# Mutating a nanobody against a Rhynchospora polyketide cyclase/dehydrase

The surface this nanobody covers on the Rhynchospora polyketide cyclase/dehydrase consists of helices and neighbouring loops, with greasy side chains set among polar and charged ones. All structures and outcomes here are computed, and none comes from an assay.

Target sequence: MEQPQMERMEGKVTATVHLATADQAWILLSNFCDFHSWHPGVKICRKESGTLGVPGCIRYCQGPDKEDGIPADWANEELLSFDPTGHAFSYKMMENNMGFGQFTAKFRVVDSKKEGLNEGKGCELEWSFEGEPIKGTTKEALIARLQAGLTGMAKRVDEVFSQVPKAA

Starting nanobody: QVQLVESGGGLVQAGGTLKLSCAASGSLSSFSLMAWYRQAPGKQRELVASILIYDLTFYADSVKGRFTISKDNAENTLYLRMNSLKPEDTAVYYCKAQGLKSYDNPKYWGQGTQVTVSS

Folding the sequences together gives this model.
Amino acid sequence: MEQPQMERMEGKVTATVHLATADQAWILLSNFCDFHSWHPGVKICRKESGTLGVPGCIRYCQGPDKEDGIPADWANEELLSFDPTGHAFSYKMMENNMGFGQFTAKFRVVDSKKEGLNEGKGCELEWSFEGEPIKGTTKEALIARLQAGLTGMAKRVDEVFSQVPKAA
Amino acid sequence: QVQLVESGGGLVQAGGTLKLSCAASGSLSSFSLMAWYRQAPGKQRELVASILIYDLTFYADSVKGRFTISKDNAENTLYLRMNSLKPEDTAVYYCKAQGLKSYDNPKYWGQGTQVTVSS
Repeated sequence: MEQPQMERMEGKVTATVHLATADQAWILLSNFCDFHSWHPGVKICRKESGTLGVPGCIRYCQGPDKEDGIPADWANEELLSFDPTGHAFSYKMMENNMGFGQFTAKFRVVDSKKEGLNEGKGCELEWSFEGEPIKGTTKEALIARLQAGLTGMAKRVDEVFSQVPKAA
Repeated sequence: QVQLVESGGGLVQAGGTLKLSCAASGSLSSFSLMAWYRQAPGKQRELVASILIYDLTFYADSVKGRFTISKDNAENTLYLRMNSLKPEDTAVYYCKAQGLKSYDNPKYWGQGTQVTVSS
């Protein structure tokens, strides 16, 4: 019996970085275990096992504190691929308290020069996913949360690069 | 609350060298960016050099090749080594740091140190 396609969720969100090149944004955002420095919804991130930048590396991520007696959101995530030339990595969800089952995501930094509006600066961040429906959330809520996080990351990169000397 | 304290300024002849220090009251690894700014009399404060997380460095064109920004994580200190100094480099030099906190990117400033380059 064929399963309905509605059992799988997929989506993609993007955000624009205006003040950094793709190479510069990649250097800042490609440290798999330093996620809390860039994502506004991540309070703690640390390496749990493996080697940074090598598939099989596992990071632990934890969100903001909640009310007393209610645990913060947390997840372990495993790096699946790391492509520094293509400015991309992928990972999968492991143990978590957020209702995720099978879930794979890809992060990519893309050069945005094709529009000409980014005069030697700028890039696009892409965050795509595929997986099973998630307990306790809808596809639309997940996409909105990923978009908000990615937008926050782009804003943080721009904030940092607004404070470097500009090339003449 | 992080405190930044600059030192190492003074009077130097043109062509000379100075090394500025900025001691932080906390770990430098807690910052996404540290920078040196300067302000000459009658001018706006300008960004001279920045060092980002993962040690990426950037310099204003006016100092490129002459100034070097660096840090020492063990001593929690940011440095600016200034070579081939010119009278135009005369200014109060300020240290700045920006925190890594994702919800609030607090900015910290030192009180400044005077650099005077005589011709």

Numbering is sequential along each chain and follows no antibody scheme. Initially, the binder's CDR2 lies against target Ile27 to Trp38 and Val160 to Pro165, while CDR3 reaches target Pro40, Arg156, Glu159 and Gln163. Each round mutates the binder and compares the result with the best design so far.

## Round 1: p.Tyr103Asn

The modelled interface is essentially unchanged, so the mutation is dropped. Binder Tyr103, in CDR3, only grazes target Pro40 and Pro64, and asparagine finds no stable partner. The ring seems to contribute little.

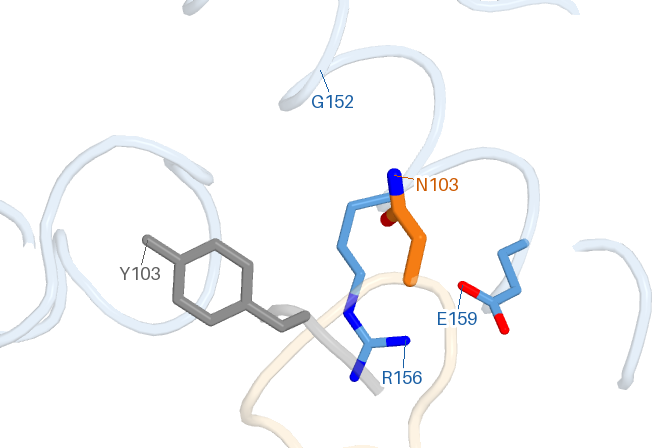
Close-up of p.Tyr103Asn near target Gly152, Arg156 and Glu159, with the old binder overlaid on the new pose (old side chain gray, new orange, target blue). These views use one predicted model apiece and draw its polar contacts as dashes; the description keeps to bonds found in a majority of the models.

## Round 2: p.Gln98Leu/p.Tyr103Gly

This pair is superior by the score and is carried forward. In CDR3, position 98 trades a hydrogen bond to target Gln163 for packing against Glu159 and Val160, while Gly103 makes no lasting contact. Leucine may suit the nonpolar carbons there, but glycine could also help by freeing the loop, so neither gets sole credit.

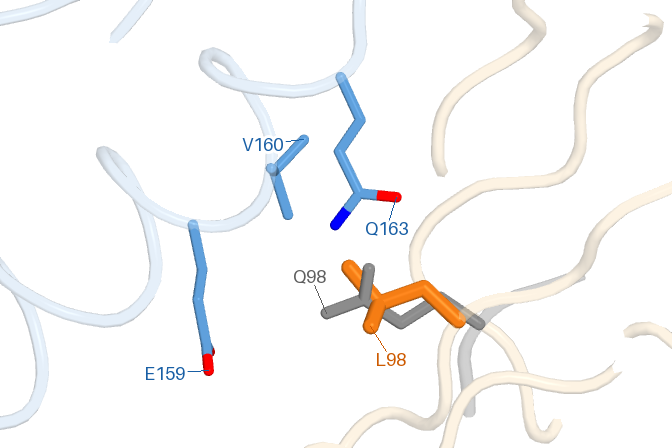
The p.Gln98Leu site with target Glu159, Val160 and Gln163.

## Round 3: p.Leu52Val

The modelled interface deteriorates, and leucine stays. From CDR2, Leu52 reaches target Val160, Phe161 and Val164, whereas the shorter valine reaches only Val160. Binder Leu98 also loses touch with Val160. Thinner hydrophobic packing plausibly costs this design something.

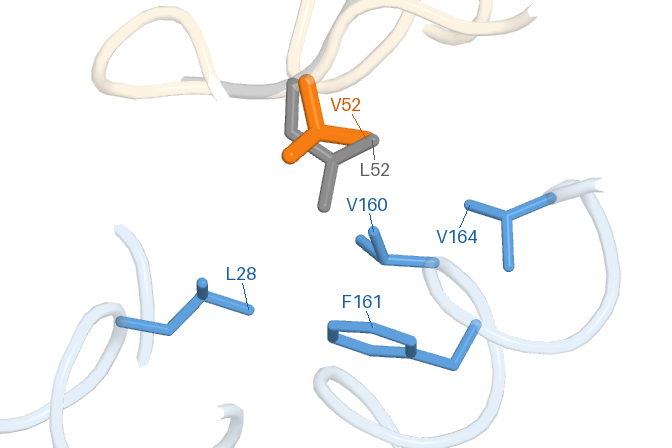
p.Leu52Val beside target Leu28, Val160, Phe161 and Val164.

## Round 4: p.Gly99Trp/p.Lys101Gln

The score barely moves, and neither CDR3 mutation is kept. Trp99 loses the backbone hydrogen bond that glycine makes to target Arg156, while Gln101 retains lysine's, which needs no particular side chain. Binder Leu100 gains packing on target Trp38 and Arg156, perhaps offsetting the losses.

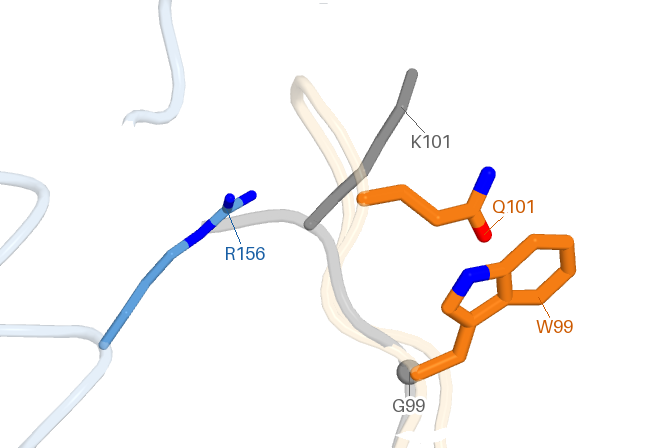
p.Gly99Trp/p.Lys101Gln with target Arg156.

## Round 5: p.Ile53Arg

Here the modelled interface improves, giving a new best design so far. Ile53 in CDR2 simply rests on target Trp38. Arginine keeps that packing, adds a salt bridge to Asp34, and both touches and hydrogen-bonds to Ser37. Binder Tyr54 also gains a hydrogen bond to Trp38. A long, positively charged side chain appears well matched to this aromatic and acidic patch.

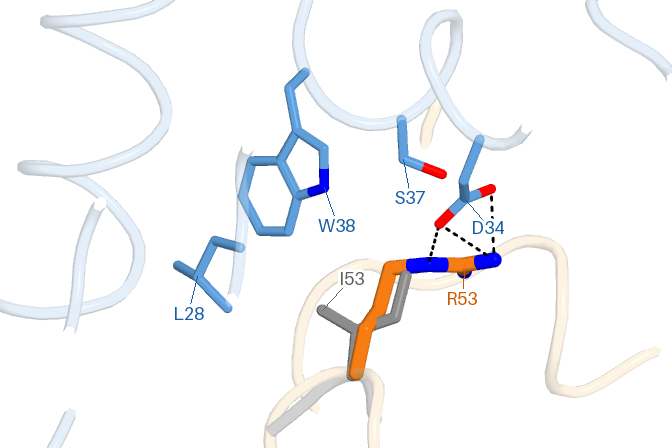
p.Ile53Arg among target Leu28, Asp34, Ser37 and Trp38.

## Round 6: p.Leu52Val

On the Arg53 background, this mutation scores about level and is not adopted. Valine gives up target Phe161 but holds Leu28 and Val160. Bonds to target Arg156 shift too, appearing at binder Ser32 and Gly99 and vanishing at Gly103. Set beside round 3, this suggests that the cost of shortening Leu52 depends on context.

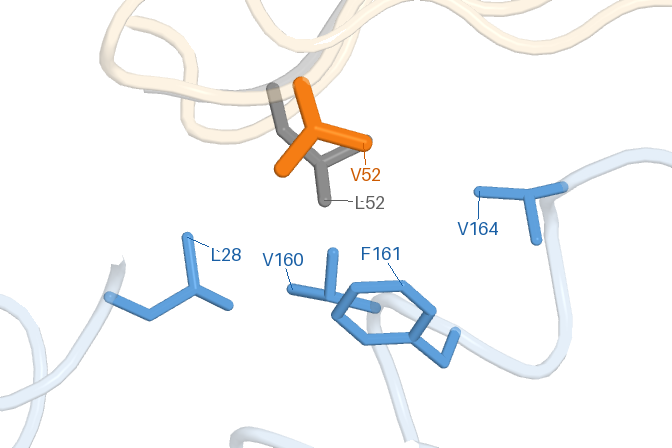
p.Leu52Val with target Leu28, Val160, Phe161 and Val164.

## Round 7: p.Ser50Glu/p.Leu100Val

The variant is far inferior by the score and is discarded. Beforehand, Ser50 in CDR2 hydrogen-bonds to the backbone of target Gln163 and packs on Val164, while Leu100 in CDR3 touches Ser37. Afterwards, no reliable binding arrangement is predicted. A larger, charged glutamate may fit poorly in serine's place, though Val100 could share the blame.

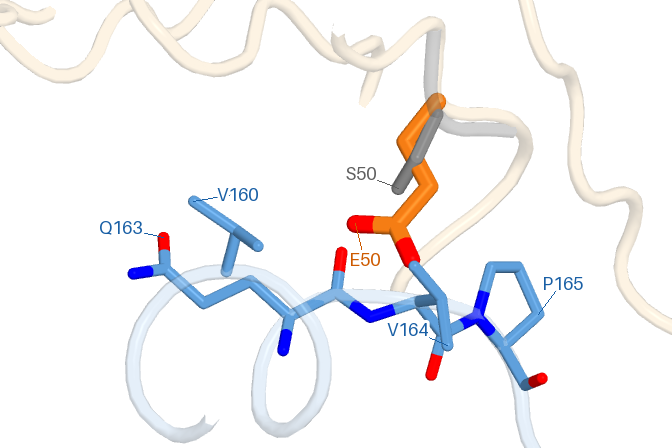
p.Ser50Glu overlaid on the earlier design's pose, with target Val160, Gln163, Val164 and Pro165.

## Round 8: p.Lys101Arg

The modelled interface holds steady, so lysine remains. The backbone hydrogen bond from CDR3 position 101 to target Arg156 fades to a glancing contact. Binder Leu100 picks up such a bond and Gly103 loses its own, suggesting the loop can swap these contacts cheaply.

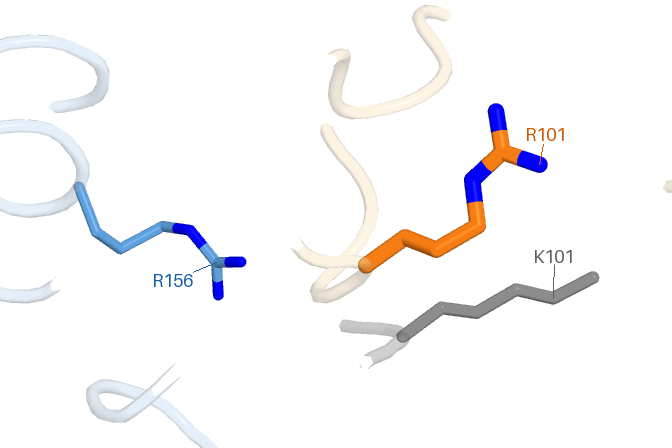
p.Lys101Arg next to target Arg156.

## Round 9: p.Ser32Asn

Asparagine is superior by the score and joins the best design so far. Ser32 in CDR1 hardly reaches target Trp38 and Val160. Asn32 packs on Trp38 and hydrogen-bonds to the backbone of Ser37, and binder Ser102 gains a bond to the backbone of target Pro40. The slightly longer polar side chain probably closes a gap.

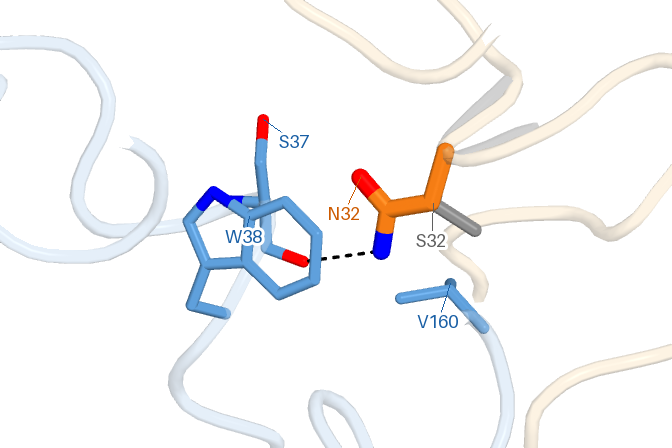
p.Ser32Asn facing target Ser37, Trp38 and Val160.

## Round 10: p.Tyr54Phe

The modelled interface deteriorates sharply, and tyrosine is retained. This CDR2 ring still packs against target Ile27, Leu28, Asn31 and Asp34, but the hydrogen bonds to Asp34 and Trp38 disappear. Since only a hydroxyl is removed, this is the clearest sign that those bonds matter.

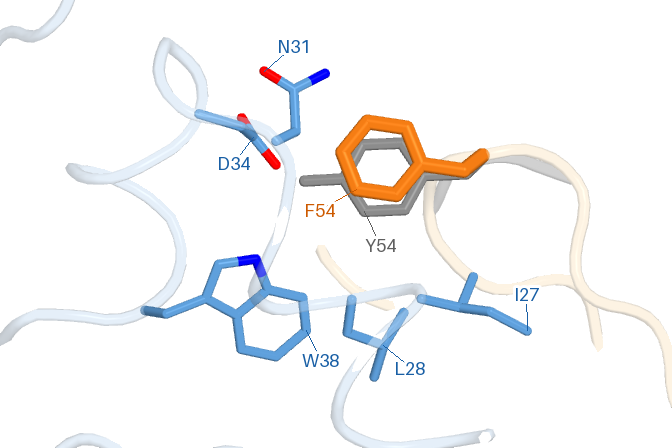
p.Tyr54Phe with target Ile27, Leu28, Asn31, Asp34 and Trp38.

## Round 11: p.Leu56Met

Methionine ties with leucine by the score and is set aside. Leu56 in CDR2 touches target Ile27, and the longer methionine also reaches Leu28 and Phe161. Extra contacts need not bring a predicted gain.

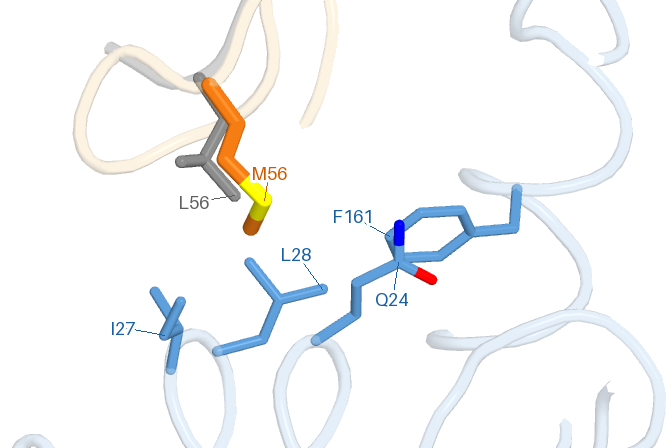
p.Leu56Met near target Gln24, Ile27, Leu28 and Phe161.

## Round 12: p.Ser50Ala/p.Leu100Met

A large deterioration of the modelled interface rules this pair out. Ala50 still packs on target Val164 but cannot hydrogen-bond to the Gln163 backbone. Met100 keeps the Ser37 contact and adds a backbone bond to Arg156. The missing serine hydroxyl is the likelier cause, but as in round 7, positions 50 and 100 change together.

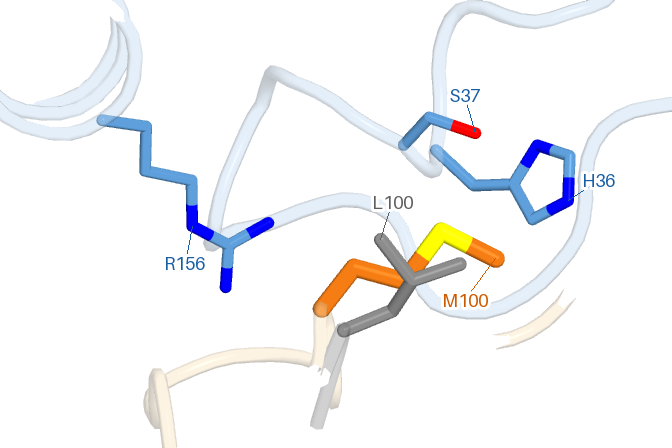
The p.Leu100Met site with target His36, Ser37 and Arg156.

## Round 13: p.Asn105Ser

There is no real change in the score, and asparagine stays. Asn105 in CDR3 hydrogen-bonds to target Arg156 and Glu159, whereas serine bonds only to Glu159. Binder Asp104 gains a salt bridge to target Lys155 as the loop's bonds to Pro40 vanish, apparently an even trade.

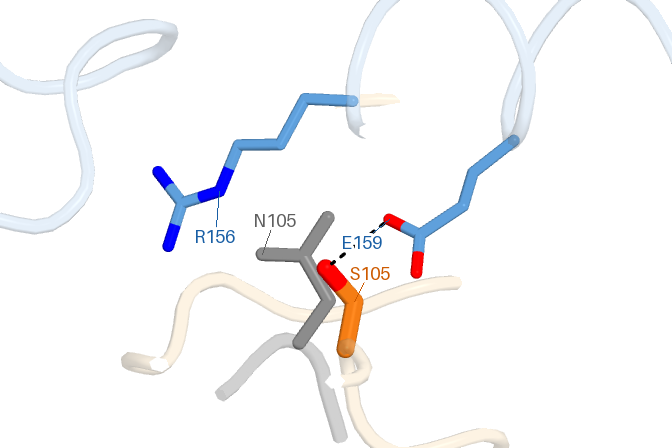
p.Asn105Ser beside target Arg156 and Glu159.

## Round 14: p.Leu98Ile

The modelled interface is no better or worse, so Leu98 remains. Both isomers pack on target Glu159, consistent with either branched shape fitting. New polar contacts elsewhere, including a salt bridge from binder Lys107 to Glu159, yield no net advantage.

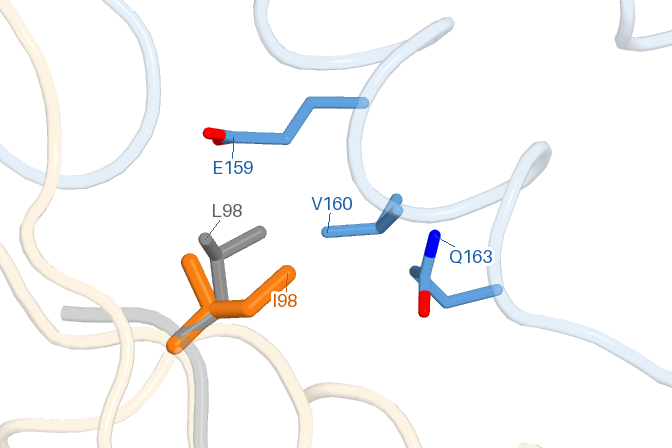
p.Leu98Ile with target Glu159, Val160 and Gln163.

## Round 15: p.Arg53Tyr/p.Leu98Arg

By the score this combination is far inferior, and it is rejected. It replaces the arginine engaging target Asp34, Ser37 and Trp38, along with the leucine against Glu159, and the complex can no longer be modelled with confidence. A rigid ring at 53 or a charge near target Arg156 could be responsible, but the effects cannot be separated.

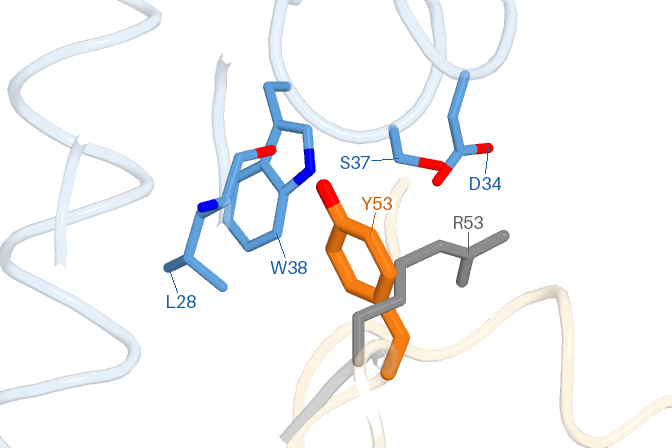
p.Arg53Tyr overlaid on the earlier design's pose, with target Leu28, Asp34, Ser37 and Trp38.

## Round 16: p.Asn32Trp

With tryptophan the modelled interface deteriorates badly, so Asn32 stays. Trp32 keeps the bond to the target Ser37 backbone and extends its packing from Trp38 to Arg156 and Val160. However, binder Arg53 loses Trp38, and CDR3 loses backbone bonds to Arg156 and Pro40. The bulky ring probably crowds its neighbours.

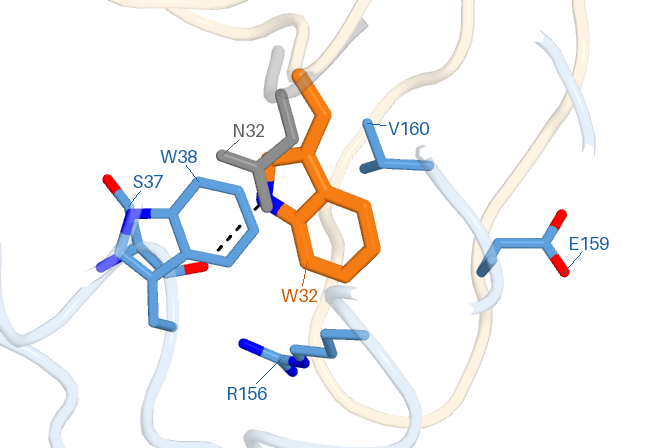
p.Asn32Trp among target Ser37, Trp38, Arg156, Glu159 and Val160.

## Round 17: p.Asn32Leu/p.Arg53Leu

The two leucines leave the score roughly where it is and are not kept. Leu32 exchanges its hydrogen bond for packing on target Ser37, Trp38, Arg156 and Val160. Leu53 keeps only Trp38, giving up the Asp34 salt bridge and Ser37. Broader packing may compensate, so the polar pair is apparently not the only solution.

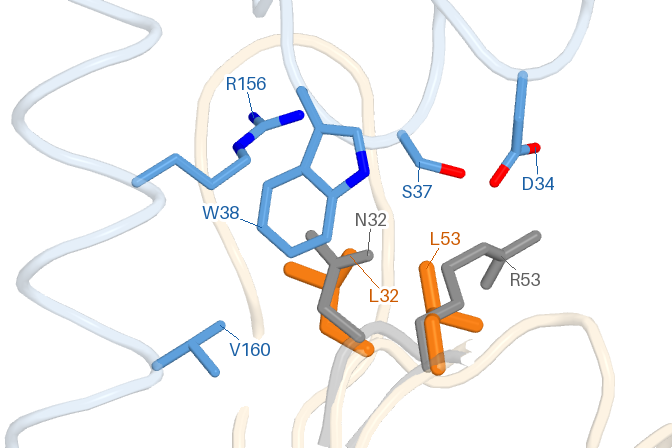
p.Asn32Leu/p.Arg53Leu with target Asp34, Ser37, Trp38, Arg156 and Val160.

## Round 18: p.Pro106Tyr

The modelled interface fares about the same, and proline is retained. Neither residue at this CDR3 position holds a contact with the target. Binder Ser102 and Gly103 lose their bonds to target Pro40 at no evident cost.

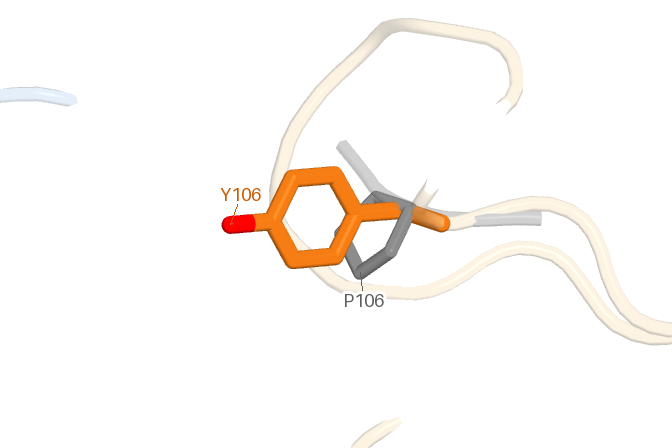
p.Pro106Tyr, with no target residue close enough to draw.

## The resulting design

The overall best is the round 9 design, carrying p.Ser32Asn/p.Ile53Arg/p.Gln98Leu/p.Tyr103Gly. It is far superior to the start by the score, and its interface is predicted with confidence.

Final sequence: QVQLVESGGGLVQAGGTLKLSCAASGSLSSFNLMAWYRQAPGKQRELVASILRYDLTFYADSVKGRFTISKDNAENTLYLRMNSLKPEDTAVYYCKALGLKSGDNPKYWGQGTQVTVSS

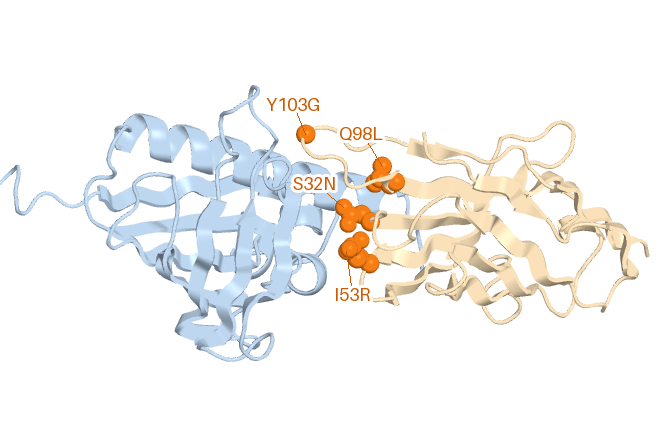
The whole final complex, with the target pale blue, the binder pale orange and side chains that differ from the start as orange spheres.

## What this target wants from a binder

Around target Asp34, Ser37 and Trp38, the predictions favor hydrogen bonding combined with packing. Binder position 54 wants tyrosine with its hydroxyl. Arginine at 53 and asparagine at 32 each help, although leucines at both do about as well.

Along target Val160 to Pro165, the models favor hydrophobic cover from binder Leu33, Leu47, Leu52 and Phe58, of which only Leu52 is probed. Leucine or isoleucine suits position 98 against target Glu159. Serine at 50, bonded to the target Gln163 backbone, looks worth preserving, though it is never mutated alone. Binder positions 56, 101, 103, 105 and 106 tolerate the replacements tried.

The predictions argue against phenylalanine at 54, tryptophan at 32, changing Ser50 and Leu100 together, and combining Tyr53 with Arg98. Valine at 52 is neutral at best.